The target is the bacterial methylated-DNA-[protein]-cysteine S-methyltransferase DNA binding domain-containing protein.

Target sequence: MPKIDRKFKDMVYYFVFQIPEGRVMTYGQLATLCGYPRAARAVGQIAHFGPIDLPWHRVVNKKGGLAATFSFGGLEGQRKLLEQEGIDIVDNRINNLEEYLWQPINYR

Starting nanobody, numbered sequentially along the chain: QLQLVESGGGLVQAGGSLRLSCTASGSTYVMGWFRQGPGKEREFVAVIAVSSGRTYYVDSVKGRFTISRDNAKNTLYLQMNSLKSEDTAVYYCAATENPDVLEIYWGKGTRVTVSS

Predicted complex (target, then binder):
Amino acid sequence: MPKIDRKFKDMVYYFVFQIPEGRVMTYGQLATLCGYPRAARAVGQIAHFGPIDLPWHRVVNKKGGLAATFSFGGLEGQRKLLEQEGIDIVDNRINNLEEYLWQPINYR
Amino acid sequence: QLQLVESGGGLVQAGGSLRLSCTASGSTYVMGWFRQGPGKEREFVAVIAVSSGRTYYVDSVKGRFTISRDNAKNTLYLQMNSLKSEDTAVYYCAATENPDVLEIYWGKGTRVTVSS
């Protein structure tokens, strides 16, 4: 597992902040956007221990699954926040994930 | 291409205040400040969402720094109060132009030196 350095963590914070309301990204997409495409698990750790004032509820797994370890009430907490943004959740997974994915083209 | 021009850096005594400015040449989705201290990696400081005004600050500057924008002038500000020697850095304006293309545009930086 690669070590989480400050530069990577800071870029994750910067891009998580930018996820629009009503849209989500996967841990793997964030890792790729921040320059470390194989570091999805590290993004998960960053999200779990990250500041509470970033929209971590908008980060999901590759199948659209919610996080049992979500800091504000686990699966139920994350579900409520996403549903408030108009995102359709079925069995703790985003229904039709592709409809809600924020998939910008990264031209680094 | 989006151009970012910072100004307002300078020499200031610890405990003092300074306001940085950054003017963007075009529309922006998100703007923020990063900094790089002597011999250190560039680090995130603060960010603002242009349309909503929503902000985020790293813990080390919360309560001391305020990020804001003048939308009419397309200008980002960083009001820095209660400055400490560890705030000494080159401060960089950063911007994302739109949510469809997440390229980060960087300014050339403005130097802030906090003397004891």
């Amino acid at each position: 597992m690669p070590k989480i350095d400050r530069k990577f963590k800071d870029m994750v914070y910067y891009f998580v902040f930018q996820i629009p309301e009503g849209r989500v990204m996967t841990y793997g997409q964030l890792a790729t956007l921040c320059g470390y495409p194989r570091a999805a698990r590290a993004v998960g750790q960053i999200a779990h221990f990250g500041p509470i004032d970033l929209p971590w509820h908008r980060v999901v797994n590759k199948k659209g699954g919610l996080a049992a370890t979500f800091s504000f009430g686990g699966l139920e907490g994350q579900r409520k926040l996403l549903e408030q943004e108009g995102i359709d959740i079925v069995d703790n997974r985003i229904n039709n994930l592709e409809e809600y994915l924020w998939q910008p083209i990264n031209y680094r | 291409q989006l151009q970012l021009v910072e100004s307002g850096g300078g020499l200031v005594q610890a405990g003092g205040s300074l306001r940085l400015s950054c003017t963007a040449s075009g529309s922006t989705y998100v703007m923020g400040w990063f900094r790089q201290g002597p011999g250190k990696e560039r680090e995130f400081v603060a960010v603002i969402a242009v349309s909503s005004g929503r902000t985020y600050y790293v813990d080390s500057v919360k309560g001391r720094f305020t990020i804001s924008r003048d939308n009419a002038k397309n200008t980002l500000y960083l009001q820095m109060n209660s400055l400490k020697s560890e705030d000494t850095a080159v401060y960089y304006c950063a911007a994302t132009e739109n949510p469809d293309v997440l390229e980060i545009y960087w300014g050339k930086g403005t130097r802030v030196t906090v003397s004891s």

All structures and binding outcomes here are computed predictions, not measurements.

With R54W in place, the nanobody is predicted to fall far short of the starting design. Its Arg54 lies against target Phe17 and hydrogen bonds to that residue's backbone, despite the like charge of target Arg58 nearby. Tryptophan removes the repulsion, but no reliable complex emerges, so arginine's reach and hydrogen bond probably matter more. The starting design remains the current lead.

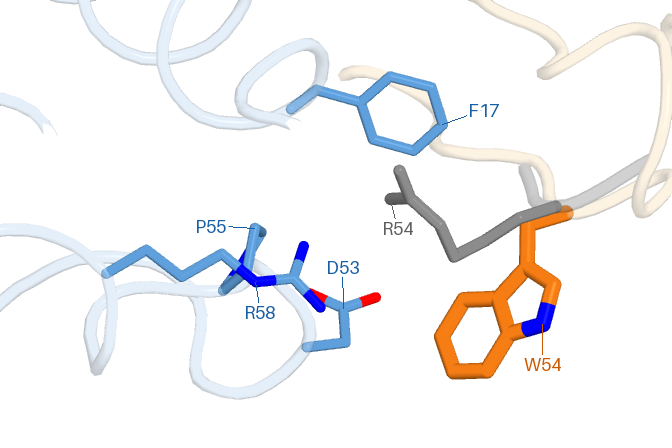
R54W near target Phe17 and Arg58, with the old side chain gray, the new one orange and target residues blue. These views use one predicted model apiece and draw its polar contacts as dashes; only those that persist from model to model count as bonds in the text.

Y29R/D100Y is predicted to be strongly unfavorable for binding. In the current lead, binder Tyr29 rests on target Gln18 and hydrogen bonds to its backbone, while binder Asp100 pairs backbone to backbone with target Ile105. The new design cannot be placed with confidence, so neither substitution can be singled out, and both are dropped.

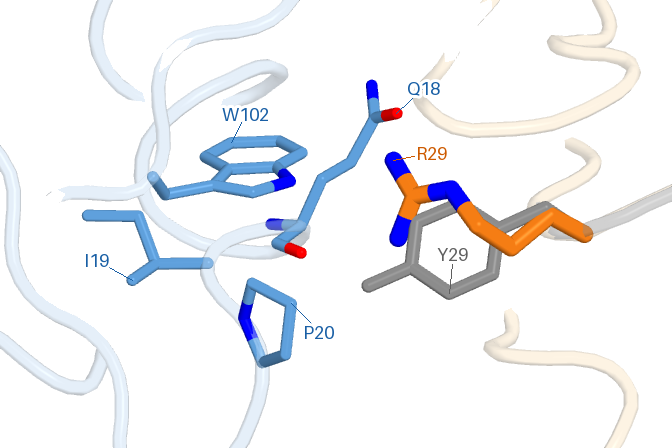
Y29R laid onto the earlier pose, near target Gln18, Pro20 and Trp102.

For Y56F, predicted binding moves upward. Binder Phe56 keeps all of tyrosine's neighbors: target Tyr13, Phe17, Pro51, Asp53 and Leu54. The contacts alone don't explain the gain, but this largely hydrophobic patch may prefer a ring without a hydroxyl that is costly to pull out of water. This design becomes the current lead.

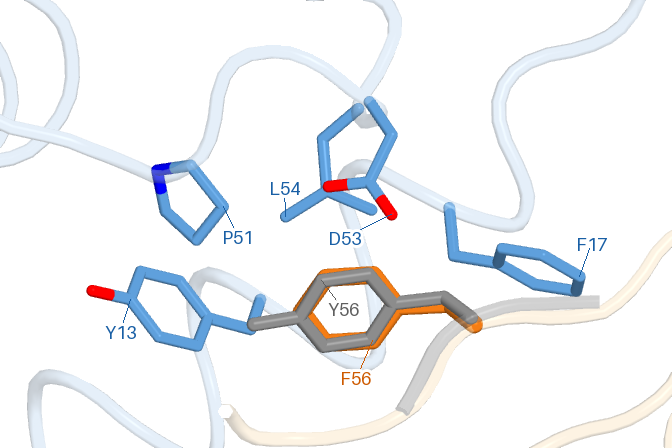
Y56F among target Tyr13, Phe17, Pro51, Asp53 and Leu54.

If A94F/D100M goes ahead, the current lead is expected to remain much the better binder. Binder Phe94 presses against target Tyr14, which alanine only grazes, but Met100 loses the backbone bond to target Ile105 and merely brushes target Arg23. Elsewhere, binder Glu41 gains a salt bridge to target Lys7, while binder Val30 leaves target Tyr14 and binder Phe44 loses its bond to target Asp10. The interface seems to shift at a net cost, and the pair is discarded.

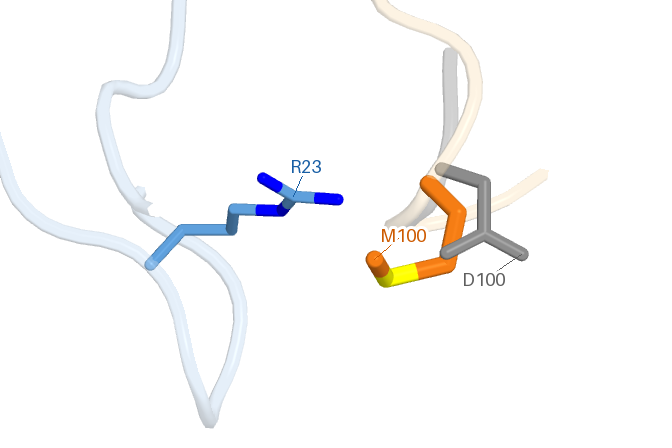
D100M near target Arg23, with the old binder laid onto the new pose.

Assuming the binder acquires T55L/T96L, the modeled complex is far less stable. Binder Thr55 hardly reaches target Phe17, whereas Thr96 hydrogen bonds to target Tyr14 and Gln18. Leucine's side chain cannot make those bonds, which makes position 96 the likelier cause, though there is no dependable structure to check. Both threonines stay.

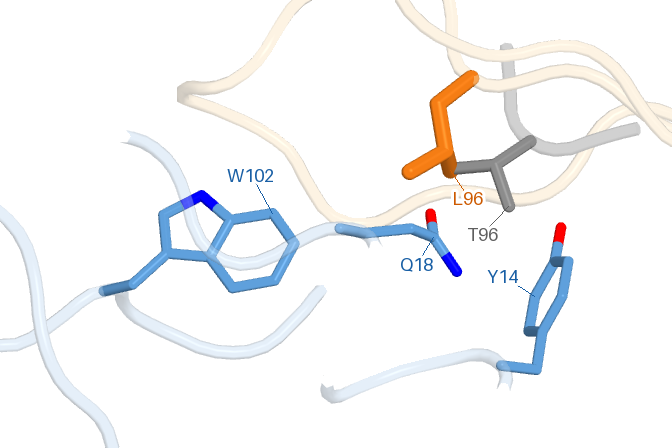
T96L beside target Tyr14, Gln18 and Trp102.

Consider R54I, which sharply worsens predicted binding. Binder Ile54 still touches target Phe17 but cannot hydrogen bond to its backbone, and binder Val101 also loses contact with target Tyr107. Together with the tryptophan result, this suggests that hydrophobic contact cannot replace arginine's bond. Arg54 is retained.

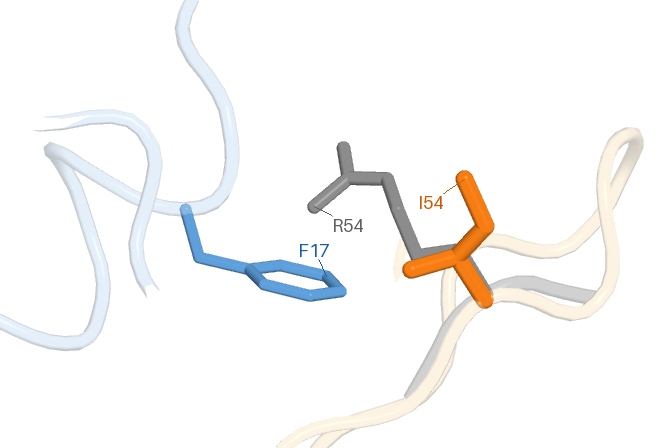
R54I against target Phe17.

With F56Y/P99V in place, the binder is predicted to underperform the current lead. Binder Tyr56 occupies the same patch, and Val99 preserves proline's contact and backbone hydrogen bond with target Trp102. Binder Glu103 even gains a salt bridge to target Arg108. The restored hydroxyl is a reasonable suspect, since removing it helps when tested alone. The current lead is unchanged.

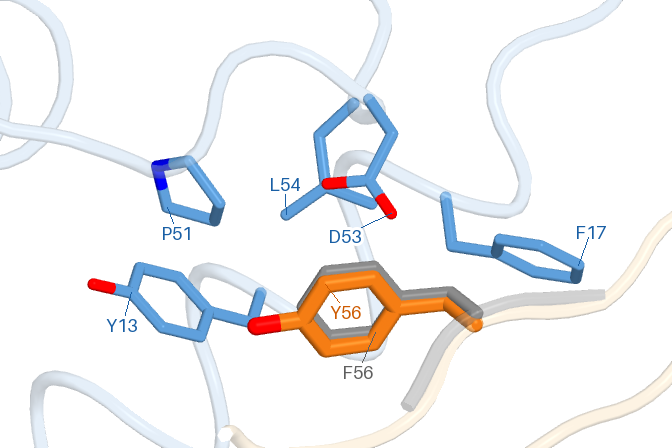
F56Y among target Tyr13, Phe17, Pro51, Asp53 and Leu54.

V30Q/P99T is highly unfavorable for computed binding. Binder Val30 nestles among target Tyr14, Phe17 and Gln18, and binder Pro99 meets target Trp102. Both substitutions put polar groups against aromatic surfaces, and glutamine also needs more room. Either could explain why no convincing complex forms, and neither is kept.

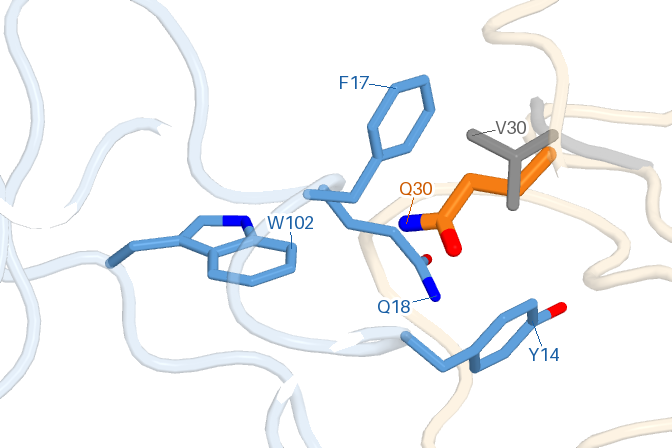
V30Q laid onto the earlier pose, near target Tyr14, Phe17 and Gln18.

For P99V/L102V, the predicted direction of binding is upward. Binder Val99 holds target Trp102 as proline does. At binder position 102, leucine touches target Phe15, Leu33, Trp102 and Pro104; valine keeps Leu33 and Pro104, adds Asn106, and forms a backbone hydrogen bond with Ile105. Valine favors extended backbones, which may help the binder loop pair with this target loop, although the two effects aren't separated. Both substitutions enter the current lead.

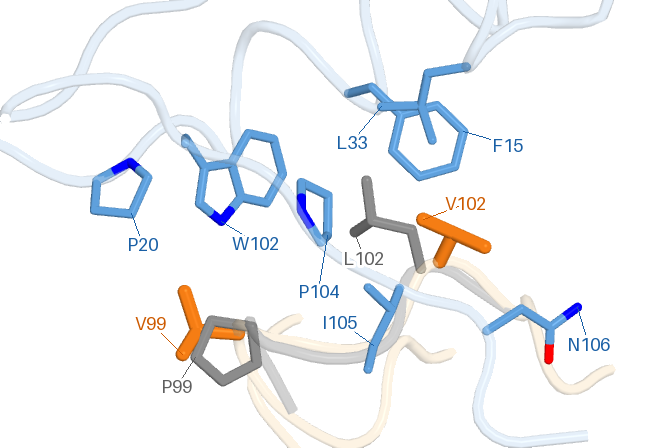
P99V/L102V with target Phe15, Leu33, Trp102, Pro104, Ile105 and Asn106.

If N98V/V102Y goes ahead, the current lead is predicted to bind far better than the result. Binder position 98 has no lasting target contact either way. Binder Tyr102 retains only target Leu33, giving up Pro104, Asn106 and the Ile105 backbone bond, and binder Phe44 loses target Tyr13. The large ring probably disrupts the loop pairing, and the design is set aside.

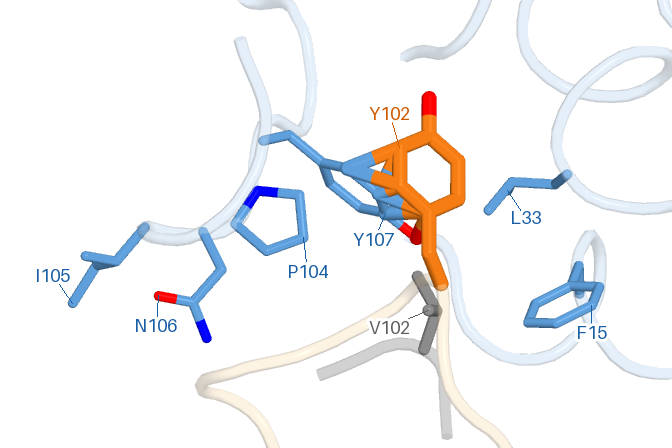
V102Y near target Leu33, Pro104, Ile105 and Asn106.

Assuming the binder takes on Y29K/V47Y, the complex is expected to be much less stable. Lysine replaces the ring that rests on target Gln18, while tyrosine replaces a compact valine against target Tyr14 and Phe17. Crowding at binder position 47 is plausible, but the modeled arrangement is too uncertain to confirm it. Neither substitution carries forward.

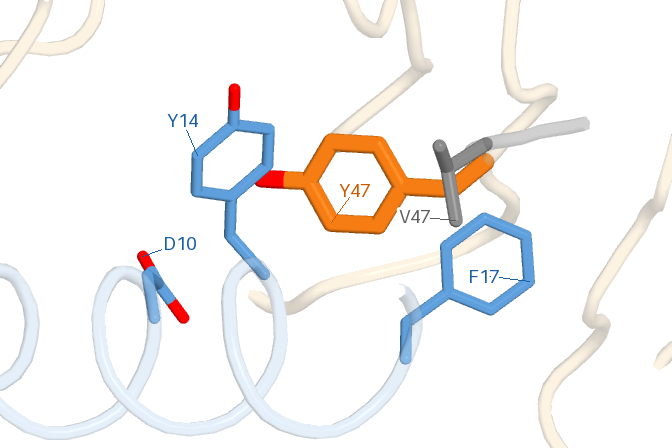
V47Y beside target Asp10, Tyr14 and Phe17.

Consider Y29R/V101I, which improves predicted binding. Binder Arg29 keeps the hydrogen bond to the backbone of target Gln18 without tyrosine's packing, and binder Ile101 stays against target Tyr107. Some contacts disappear, including binder Thr96's bond to target Gln18 and binder Val102's contact with target Leu33, so the gain has no obvious structural explanation. Arginine's acceptability here does point toward D100Y as the trouble in Y29R/D100Y. This design becomes the current lead.

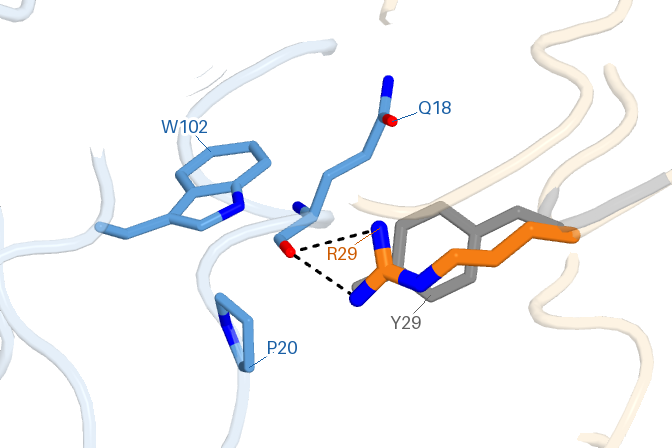
Y29R near target Gln18, Pro20 and Trp102.

With R29T/F56M in place, predicted binding falls far below the current lead's. Binder Thr29 makes no steady contact, apparently being too short to reach the backbone of target Gln18. Met56 stays in the ring's patch but loses target Asp53, while binder Phe44 and Val99 lose their packing against target Tyr13 and Trp102, respectively. Lost reach and the missing flat ring may both contribute, and the pair is dropped.

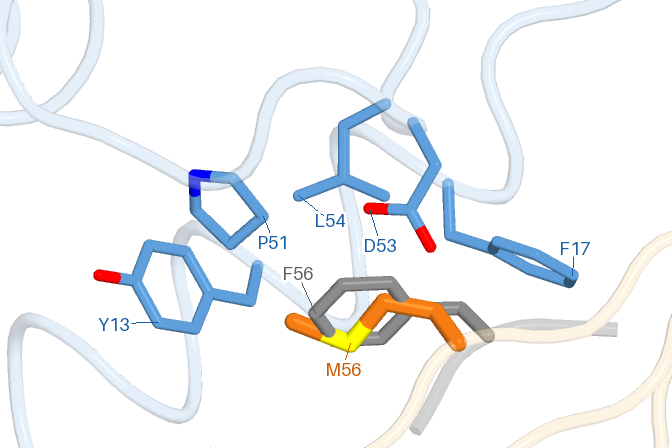
F56M among target Tyr13, Phe17, Pro51, Asp53 and Leu54.

F56Y/V99P is predicted to be very unfavorable for binding. It returns the hydroxyl to the patch around target Tyr13 and Phe17, and puts proline back beside target Trp102. Both residues are accommodated in the starting design, yet here no trustworthy complex results. Proline's rigidity may suit the loop less now that binder positions 101 and 102 have changed. The current lead stands.

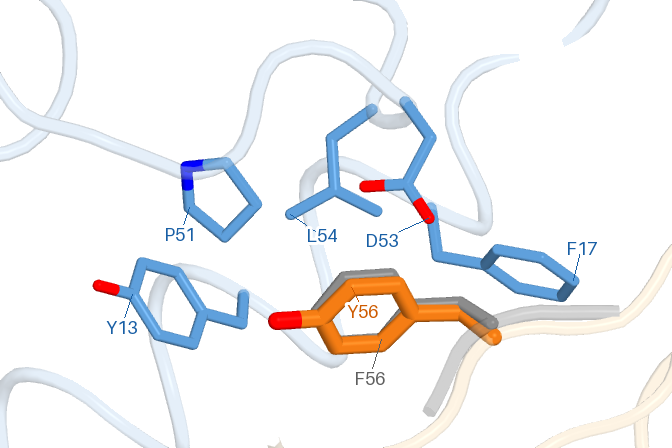
F56Y with target Tyr13, Phe17, Pro51, Asp53 and Leu54.

For A49V/T96Y, computed binding heads steeply downward. Binder Ala49 sits against target Phe17, and binder Thr96 hydrogen bonds to target Tyr14 while touching Gln18. Both substitutions add bulk against the same helix and may keep it from seating, though the new design has no reliable placement to show this. Neither is adopted.

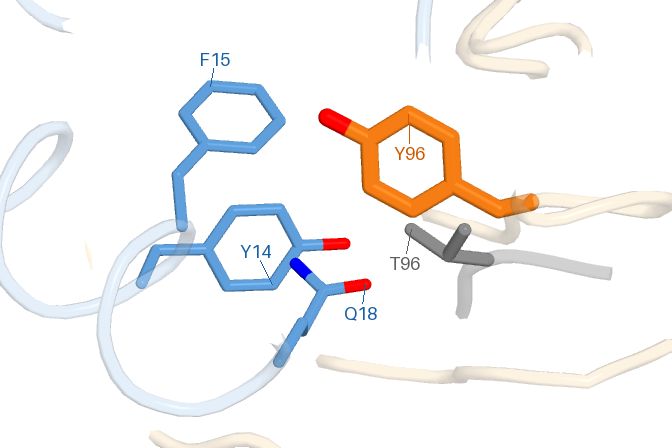
T96Y beside target Tyr14, Phe15 and Gln18.

If D100G/I104S goes ahead, the current lead is expected to be the stronger binder by a wide margin. Glycine could loosen the binder backbone that pairs with target Ile105, and serine removes most of the hydrophobic surface that binder Ile104 lays on target Tyr14 and Phe15. Without a credible bound structure, both explanations remain open. The pair is not kept.

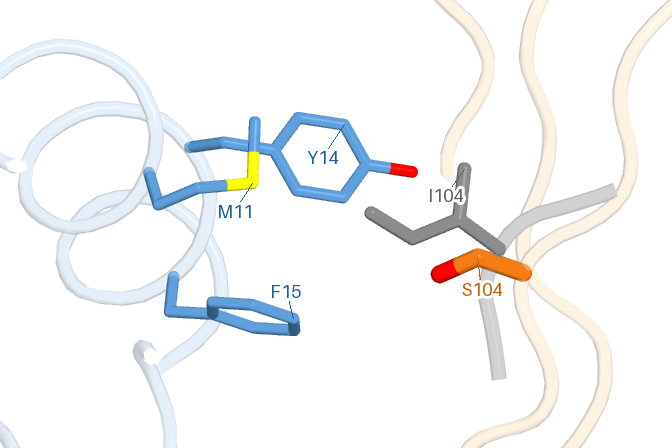
I104S laid onto the earlier pose, near target Met11, Tyr14 and Phe15.

The best design overall carries Y29R/Y56F/P99V/V101I/L102V. Its interface is modeled with confidence, and it is predicted to bind far better than the starting nanobody.

Final sequence: QLQLVESGGGLVQAGGSLRLSCTASGSTRVMGWFRQGPGKEREFVAVIAVSSGRTFYVDSVKGRFTISRDNAKNTLYLQMNSLKSEDTAVYYCAATENVDIVEIYWGKGTRVTVSS

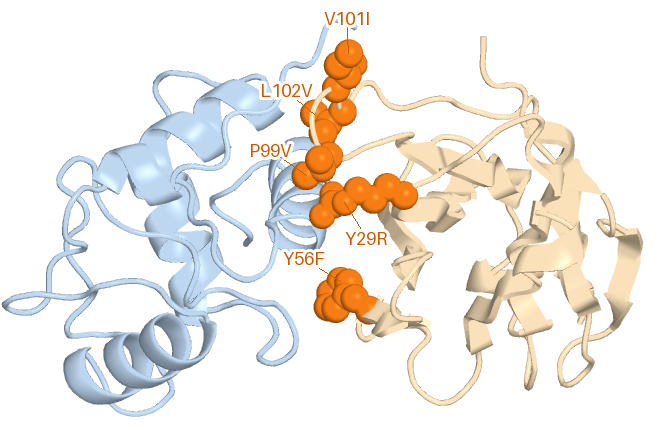
The final complex, with the target pale blue, the binder pale orange and side chains that differ from the start as orange spheres.

The predictions favor a binder that covers the target helix bearing Tyr13, Tyr14, Phe15 and Phe17 with closely fitting hydrophobic side chains: binder Val30, Phe34, Phe44, Val47, Ala49 and Ile104. At binder position 56, phenylalanine is preferred to tyrosine. Around this core, long hydrogen bond donors, binder Arg29 and Arg54, reach the target backbone at Gln18 and Phe17, and the small polar Thr96 bonds to target Tyr14. Binder Glu43 and Lys62 form salt bridges with target Arg6 and Asp53, though their importance is untested.

Along the target's Trp102 to Tyr107 loop, the predictions favor backbone pairing supported by beta-branched side chains, namely binder Val99, Ile101 and Val102. In the final model, binder Asp100 and Val102 both bond to the backbone of target Ile105, and Val102 also touches target Phe15, Trp102, Pro104 and Asn106.

The clearest thing to avoid is a hydrophobic replacement for binder Arg54. The predictions also discourage extra bulk at binder positions 47, 49, 94, 96 and 102, polar residues at 30 and 104, and replacing Asp100, but those warnings rest on paired substitutions and are less certain for any single position.